# Shaping a nanobody against YafO

A phenylalanine closed the chain of the mRNA interferase YafO, and its ring formed part of a hydrophobic site bordered by charged side chains. That site was our nanobody's target. Every structure and binding outcome here came from computation, not measurement.

Target sequence: MTARVFLSEGIDWTTPGNEQLVDDFKKYVIDKKLPTSFGRDAPLNRPKDALFAGLFHLHLGDFNRHTFQYHRTSDDWLIYAKGLYDSNMYLLIDVLSPDAHKQSNNIDLVKSYIAIADKFRDTF

Starting nanobody: QLQLVESGGGLVQAGGSMRLSCAASGTISNYIVGWHRQAPGKQRELVARISGGDIFLDDSVKGRFTISRDNTKNTVYLQMNSLKVEDTAVYYCAAIRRNDNGKEYFYTYWGQGTQVTVSS

Modelled complex:
């Protein structure tokens, strides 16, 4: 199966930075290539419902290419979801910047991501 | 704006067959198209999905239902065989994709639904 990347309507993906992010994310999941701007990629697991919704946070930065992906951490995150029925389906939801760790403590914000991911996973 | 029109629903006896059609107002080949159903008092559920050559069928309908696409007619079909009373529901066609300046957004276009009633 070929990976497919969808964009949420919640942010402006047409800015030059976000266009580059989208292109890089496609290379990452379709071509299996790790951009030097991509760091730690892990489930979003607080609250637990975020984990069950298939939410992930991907650290964004200007990383050393020789640093292992897991060790590339930042306070700028891409929030995305994987499909329920098809884990090759991706939804890019939001970019948390600056202070992503602090922003992620906002329960209402994370609940809004859960609702978006749940809708996506009704079909994917 | 893509428009979807379902047709082919109606009353059928258990064990019978029925074919639903989802006709689109434009090119459907780049969309992911799903059939969902909602029985009385239940949540809407995915029944089948087609994306390129990839097909998903819910376990409750495998071996009985088939999804197919005719890109020349911009139509997706749900062939339903060996129908059971529990297949009674409103069936909705859904197409996922909105292309805006070359970007693919998650957006779902829904049809109005077509009633399928399976009598014993």
């Amino acid at each position: 199966m070929t990976a497919r990347v969808f964009l949420s309507e919640g942010i402006d993906w047409t800015t030059p930075g976000n266009e580059q992010l989208v292109d890089d994310f496609k290379k990452y999941v379709i071509d299996k290539k790790l951009p030097t701007s991509f760091g730690r990629d892990a489930p979003l697991n607080r609250p637990k419902d975020a984990l069950f919704a298939g939410l992930f946070h991907l650290h964004l930065g200007d990383f050393n290419r020789h640093t292992f992906q897991y060790h590339r951490t930042s306070d700028d995150w891409l929030i995305y979801a994987k499909g329920l029925y098809d884990s090759n389906m991706y939804l890019l939801i939001d970019v948390l910047s600056p202070d992503a760790h602090k922003q992620s403590n906002n329960i209402d914000l994370v609940k809004s991501y859960i609702a978006i991911a749940d809708k996506f996973r009704d079909t994917f | 704006q893509l428009q979807l029109v379902e047709s082919g629903g109606g009353l059928v006896q258990a064990g019978g067959s029925m074919r639903l059609s989802c006709a689109a107002s434009g090119t459907i080949s780049n969309y992911i198209v799903g059939w969902h159903r909602q029985a009385p008092g239940k949540q809407r559920e995915l029944v089948a999905r087609i994306s390129g050559g990839d097909i998903f069928l819910d376990d409750s309908v495998k071996g009985r239902f088939t999804i197919s696409r005719d890109n020349t007619k911009n139509t997706v079909y749900l062939q339903m065989n060996s129908l059971k009373v529990e297949d009674t529901a409103v069936y909705y066609c859904a197409a996922i994709r909105r292309n805006d300046n070359g970007k693919e957004y998650f957006y779902t276009y829904w049809g109005q639904g077509t009633q399928v009633t399976v009598s014993s």

Numbering ran sequentially along each chain, not by an antibody scheme. Every replacement was in the nanobody, and target residues are marked as such. Each variant was compared with the working design, initially the starting nanobody.

## Lys103 to Pro, Glu104 to Thr

This CDR3 pair was expected to reduce affinity sharply. Lys103 had formed a salt bridge with target Glu19, and Glu104 another with target Arg4. Both charges disappeared, but the variant could not be placed reliably, leaving the cause uncertain.

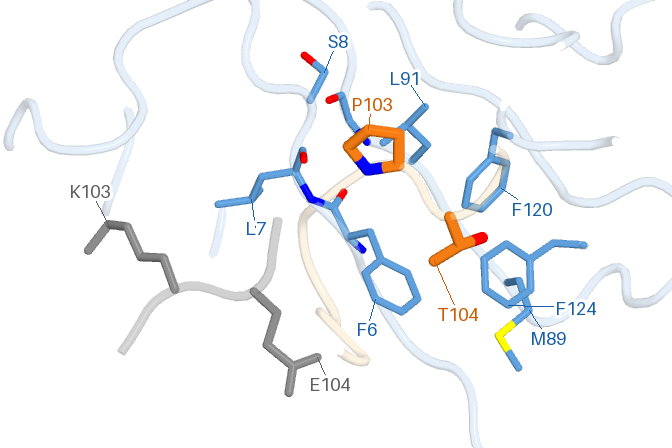
Lys103 to Pro and Glu104 to Thr overlaid on the earlier pose near target Phe6 and Leu7, with old side chains gray, new ones orange and target residues blue. Here and below, any dashes link polar atoms that lie close in one sampled model; the text goes by what most predictions agree on, which may be fewer bonds.

## Asn30 to His, Glu104 to Tyr

These replacements were also expected to reduce affinity greatly. Both original residues had engaged target Arg4, Asn30 from CDR1 through a backbone hydrogen bond. No dependable model showed what their successors did.

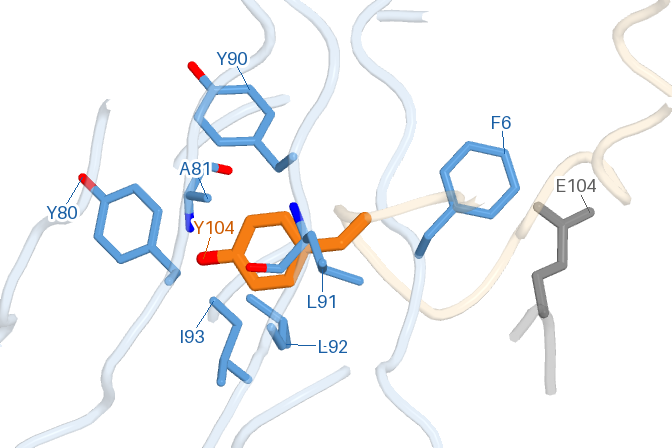
Glu104 to Tyr overlaid on the earlier pose, near target Phe6 and Leu91.

## Ser51 to Arg, Asp54 to Glu

A large reduction in affinity was expected here. In CDR2, Ser51 had grazed target Arg4, while Asp54 rested against target Met1. Two neighboring arginines might have repelled each other, although the binding geometry was unresolved.

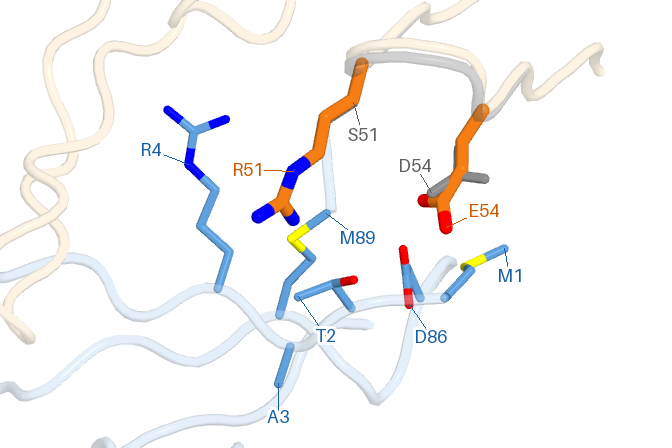
Ser51 to Arg and Asp54 to Glu overlaid on the earlier pose, near target Met1 and Arg4.

## Ser51 to Asp, Arg98 to Ser, Asn101 to Asp, Glu104 to Thr

Together, these were expected to enhance affinity greatly. Asp51 took over the salt bridge to target Arg4 from Glu104, while Thr104 still touched target Phe6 and paired backbones with target Leu7. Ser98 traded arginine's bridge to target Glu9 for a backbone hydrogen bond to target Arg4. Asp101 made no lasting contact.

Target Arg4 also lost its bond to binder Asn30 and its unfavorable closeness to binder Arg97. Better charge matching plausibly helped, though no replacement could be credited alone. All four entered the working design.

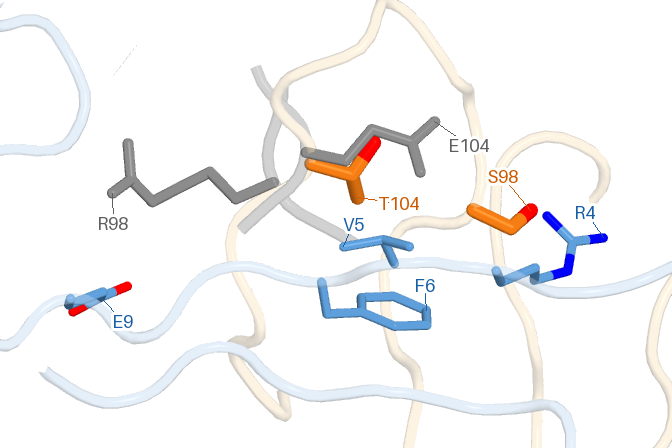
Glu104 to Thr and Arg98 to Ser, with target Arg4, Phe6 and Glu9.

## Gly102 to Trp, Phe106 to Leu

This variant was expected to reduce affinity markedly. Trp102 exchanged a backbone hydrogen bond to target Lys26 for packing around target Trp13 and Val22. Phe106, in CDR3, had nestled among target Phe6, Leu91, Lys119, Phe120 and the terminal Phe124. Leucine reached only target Leu91 and Phe120 among these, suggesting an underfilled patch.

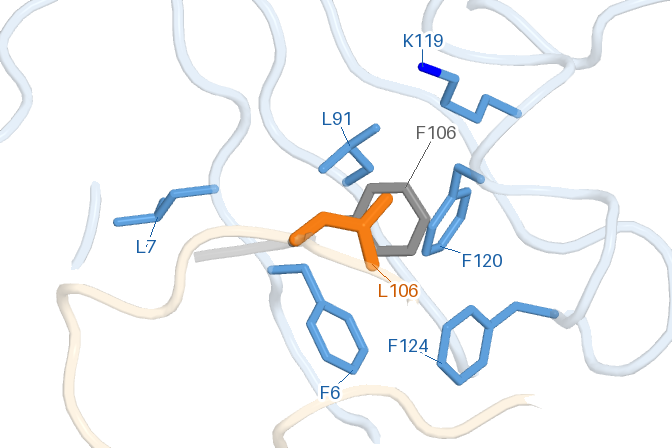
Phe106 to Leu, with target Phe6, Leu91, Phe120 and Phe124.

## Lys103 to Phe, Thr104 to Glu

Expected affinity hardly moved, and the working design stood. Phe103 gave up the salt bridge to target Glu19 but reached target Trp13, perhaps an even trade. Glu104 kept threonine's contacts without regaining its bridge to target Arg4.

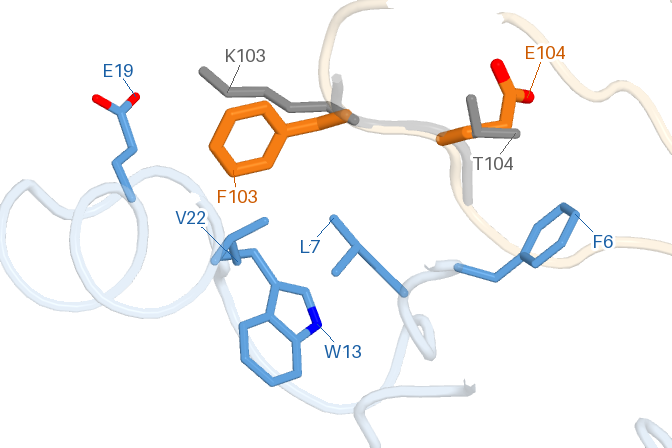
Lys103 to Phe and Thr104 to Glu, with target Phe6, Trp13 and Glu19.

## Asn99 to Asp, Tyr105 to Ile

This CDR3 pair was expected to enhance affinity, and both joined the working design. Ile105 stayed against target Leu7 and Glu9 but left target Trp13, and position 99 still had no stable partner. Binder Asp101 gained a backbone hydrogen bond to target Lys26, while Ser98 lost its backbone bond to target Arg4. These contacts did not clearly explain the gain.

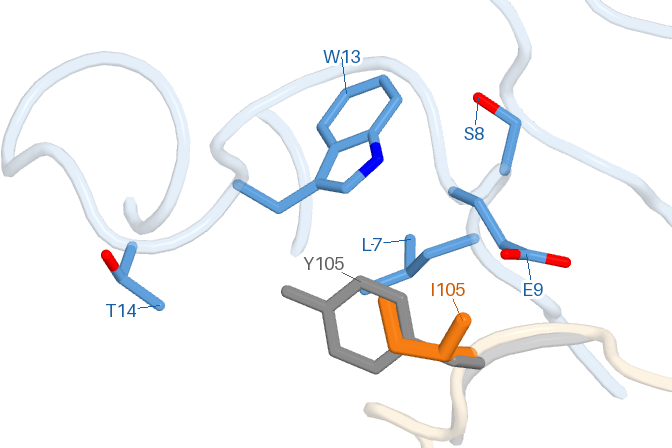
Tyr105 to Ile, with target Leu7, Glu9 and Trp13.

## Phe56 to Tyr, Ser98 to Gly, Thr104 to Ala, Ile105 to Gln

The combination was expected to reduce affinity steeply. Tyr56 preserved CDR2 packing against target Tyr85. However, Gly98 lost serine's remaining hydrogen bond to target Arg4, Ala104 left target Phe6 and Leu7, and Gln105 retained only target Glu9. Smaller or more polar side chains probably loosened CDR3.

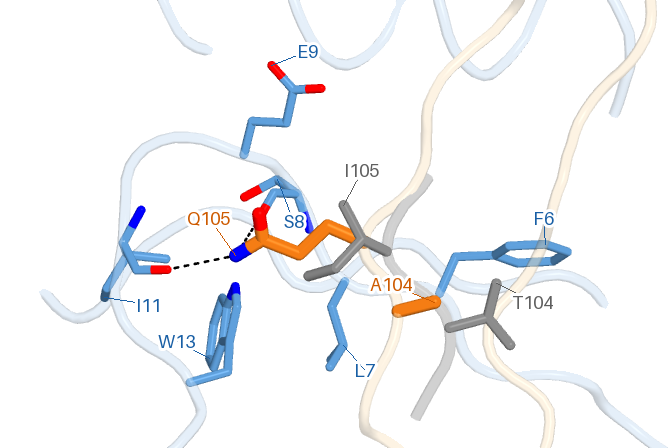
Ile105 to Gln and Thr104 to Ala, with target Phe6, Leu7 and Glu9.

## Asp51 to Lys, Asp101 to Asn

Affinity was expected to fall far below the working design's. Asp51 had paired with target Arg4, and Asp101 had bonded to target Lys26. No trustworthy complex emerged, but lysine at 51, like arginine earlier, plausibly faced a like charge.

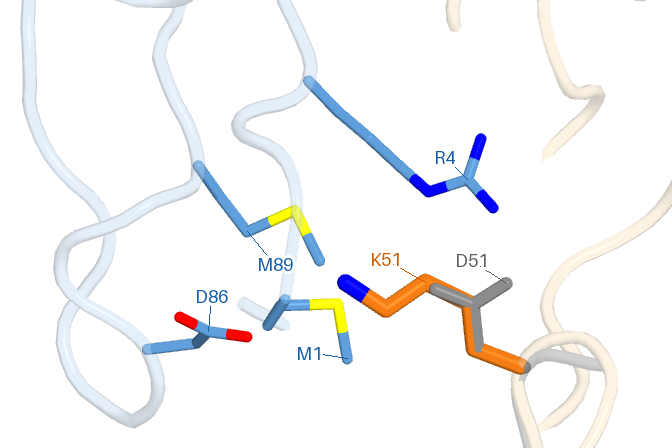
Asp51 to Lys overlaid on the earlier pose, near target Arg4.

## Arg49 to Lys, Phe56 to Tyr, Gly102 to Asn, Phe106 to Leu

This set was expected to reduce affinity substantially. In CDR2, Lys49 kept the salt bridge to target Asp86 but lost arginine's hydrogen bond to the backbone of target Thr123. Leu106 again missed target Lys119 and Phe124. Framework His36 and Arg44 lost their bonds to target Thr123 and Asp122, respectively. Tyr56 still met target Tyr85 and Asn102 bonded to target Asp23, apparently too little compensation.

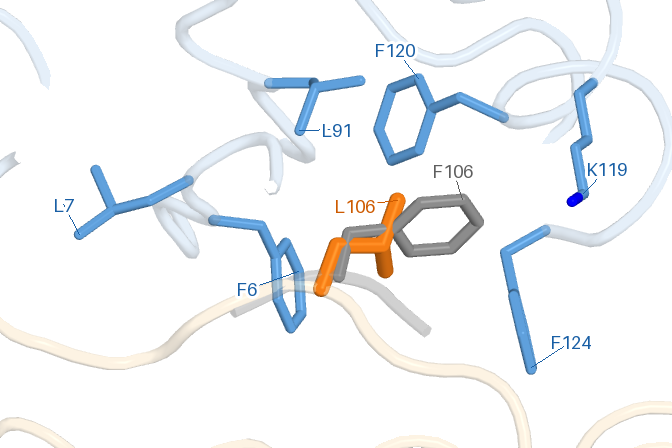
Phe106 to Leu, with target Leu91, Lys119 and Phe124.

## Asp51 to Glu, Phe106 to Gly

Greatly reduced affinity was expected again, with no reliable placement. Glutamate preserved the charge that had faced target Arg4, so removing the ring from the hydrophobic patch seemed the likelier cause.

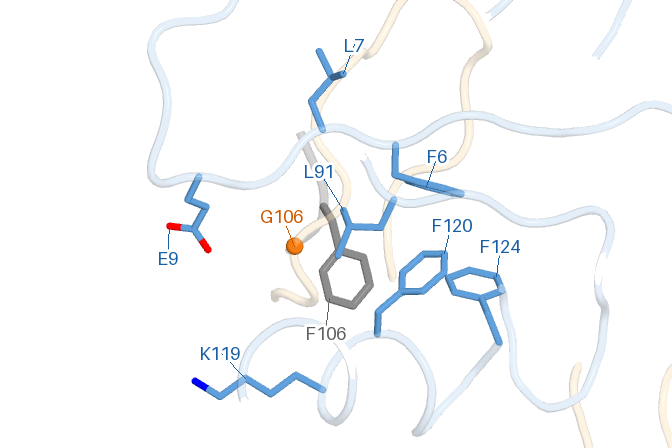
Phe106 to Gly overlaid on the earlier pose, near target Phe6, Phe120 and Phe124.

## Arg49 to Asn, Ile96 to Tyr, Arg97 to Leu, Thr104 to Met

These replacements were expected to reduce affinity severely. Asparagine could not reproduce the salt bridge to target Asp86, and tyrosine may have crowded Ile96's place against target Phe6, Thr123 and Phe124. Thr104 and, marginally, Arg97 had touched target Phe6. The new contacts could not be determined.

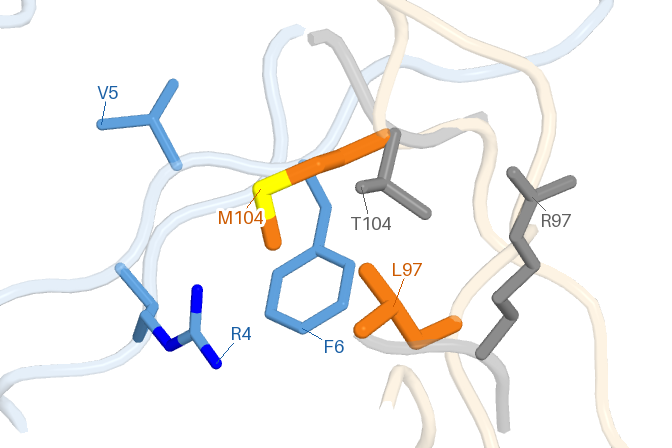
Thr104 to Met and Arg97 to Leu, with target Arg4, Val5 and Phe6.

## Ser98 to Thr, Thr104 to Tyr

The expected result was a large loss of affinity. Thr98 leaned on target Arg4 and Phe6 without serine's hydrogen bond. Tyr104 kept its backbone pairing but left target Phe6, and binder Arg44 lost its bridge to target Asp122. The extra bulk perhaps fitted this strand poorly.

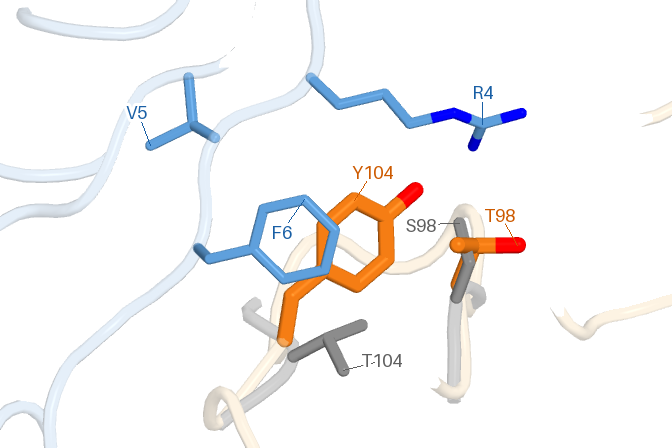
Thr104 to Tyr and Ser98 to Thr, with target Arg4 and Phe6.

## Phe56 to Tyr, Asp101 to Ser, Lys103 to Tyr, Phe106 to Trp

This variant was expected to reduce affinity. Tyr56 stayed against target Tyr85, while Ser101 released target Lys26. Lys103 had by now been bridging to target Asp23, where tyrosine offered a hydrogen bond and nearby packing instead. Trp106 retained the hydrophobic patch except for target Phe124. Any of these losses could have contributed.

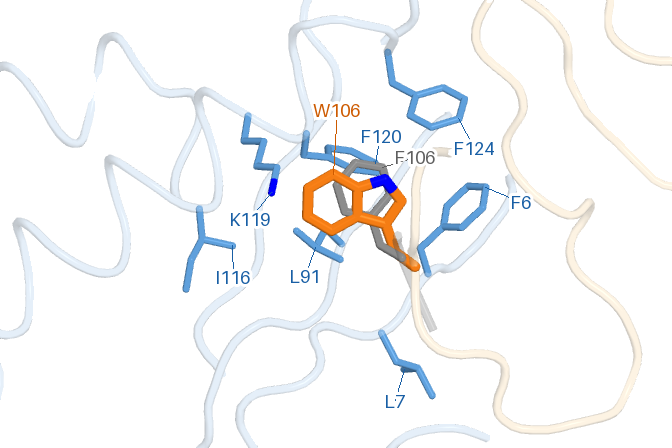
Phe106 to Trp, with target Phe6, Phe120 and Phe124.

## Ile96 to Val, Lys103 to Pro

Affinity was expected to remain about level, so neither was adopted. The shorter Val96 lost target Thr123. Pro103 exchanged its salt bridge for packing against target Val5, Leu7, Val22 and Lys26, possibly offsetting the losses. Notice that Pro103 with Thr104, unfavorable in the starting nanobody, was tolerated in this setting.

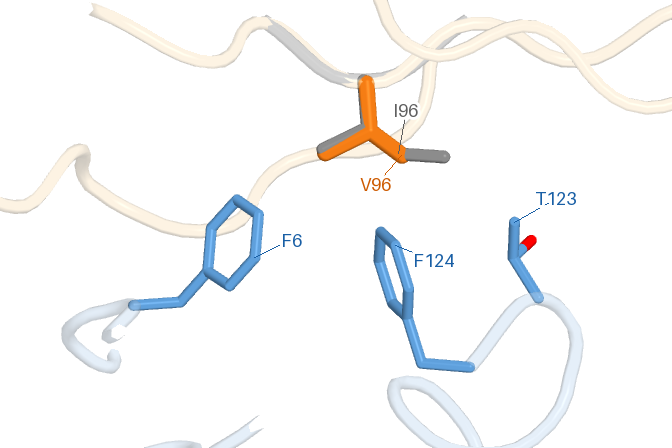
Ile96 to Val, with target Phe6, Thr123 and Phe124.

## Phe56 to Gly, Phe106 to Asn

Removing both rings was expected to reduce affinity drastically. One had rested on target Tyr85, the other in the hydrophobic patch. Glycine and polar asparagine presumably could not replace that packing, though no convincing arrangement was found.

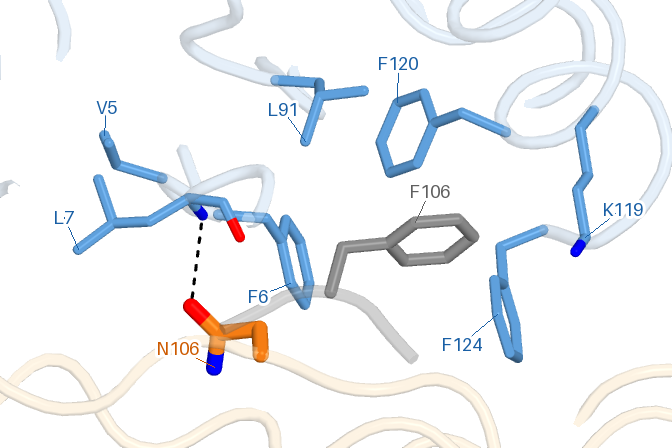
Phe106 to Asn overlaid on the earlier pose, near target Phe6, Leu91 and Phe120.

## Leu57 to Tyr, Ile96 to Val, Gly102 to Lys, Tyr107 to Lys

A reduction in affinity was expected. Lys102 gained a salt bridge to target Asp23, while positions 57 and 107 made little contact before or after. Target Thr123 gained binder Thr108 as a partner, but lost packing from binder Leu46 and position 96, and hydrogen bonds from binder His36 and Arg49. That rearrangement may have outweighed the new bridge.

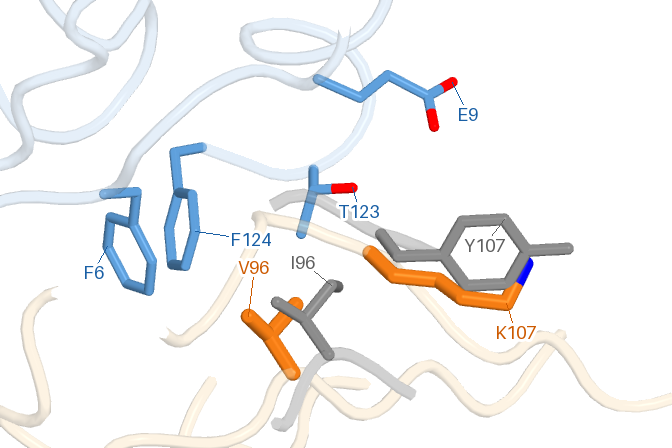
Ile96 to Val and Tyr107 to Lys, with target Glu9, Thr123 and Phe124.

## What YafO asked of a binder

The best design carried Ser51 to Asp, Arg98 to Ser, Asn99 to Asp, Asn101 to Asp, Glu104 to Thr and Tyr105 to Ile. Together they were expected to enhance affinity greatly over the start, and the interface was modelled with confidence.

Final nanobody: QLQLVESGGGLVQAGGSMRLSCAASGTISNYIVGWHRQAPGKQRELVARIDGGDIFLDDSVKGRFTISRDNTKNTVYLQMNSLKVEDTAVYYCAAIRSDDDGKTIFYTYWGQGTQVTVSS

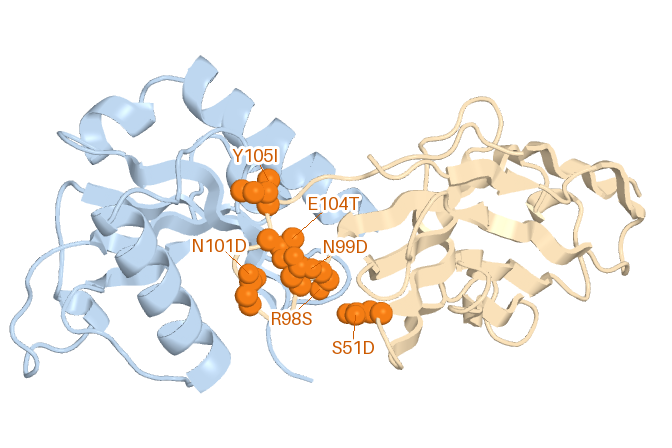
The final complex, with YafO pale blue, the nanobody pale orange and replaced side chains as orange spheres.

Because replacements came in groups, the lessons for single positions remained inferences. The predictions favored a hydrophobic center, with binder Phe106 and Ile96 against target Phe6 and Phe124, and the backbones of binder residues 104 and 106 paired with target Leu7, beside binder Ile105. Around it, they favored complementary charges: Asp51 facing target Arg4, Arg49 facing target Asp86 and Arg44 facing target Asp122. Small, polar Ser98 also bonded to target Arg4, while binder His36 and Arg49 held target Thr123.

Binder position 103 tolerated varied chemistry, and 104 accepted threonine or glutamate. The predictions disfavored variants that put a positive charge at 51, replaced Phe106, placed alanine, methionine or tyrosine at 104, or broke the hydrogen bonds to target Thr123.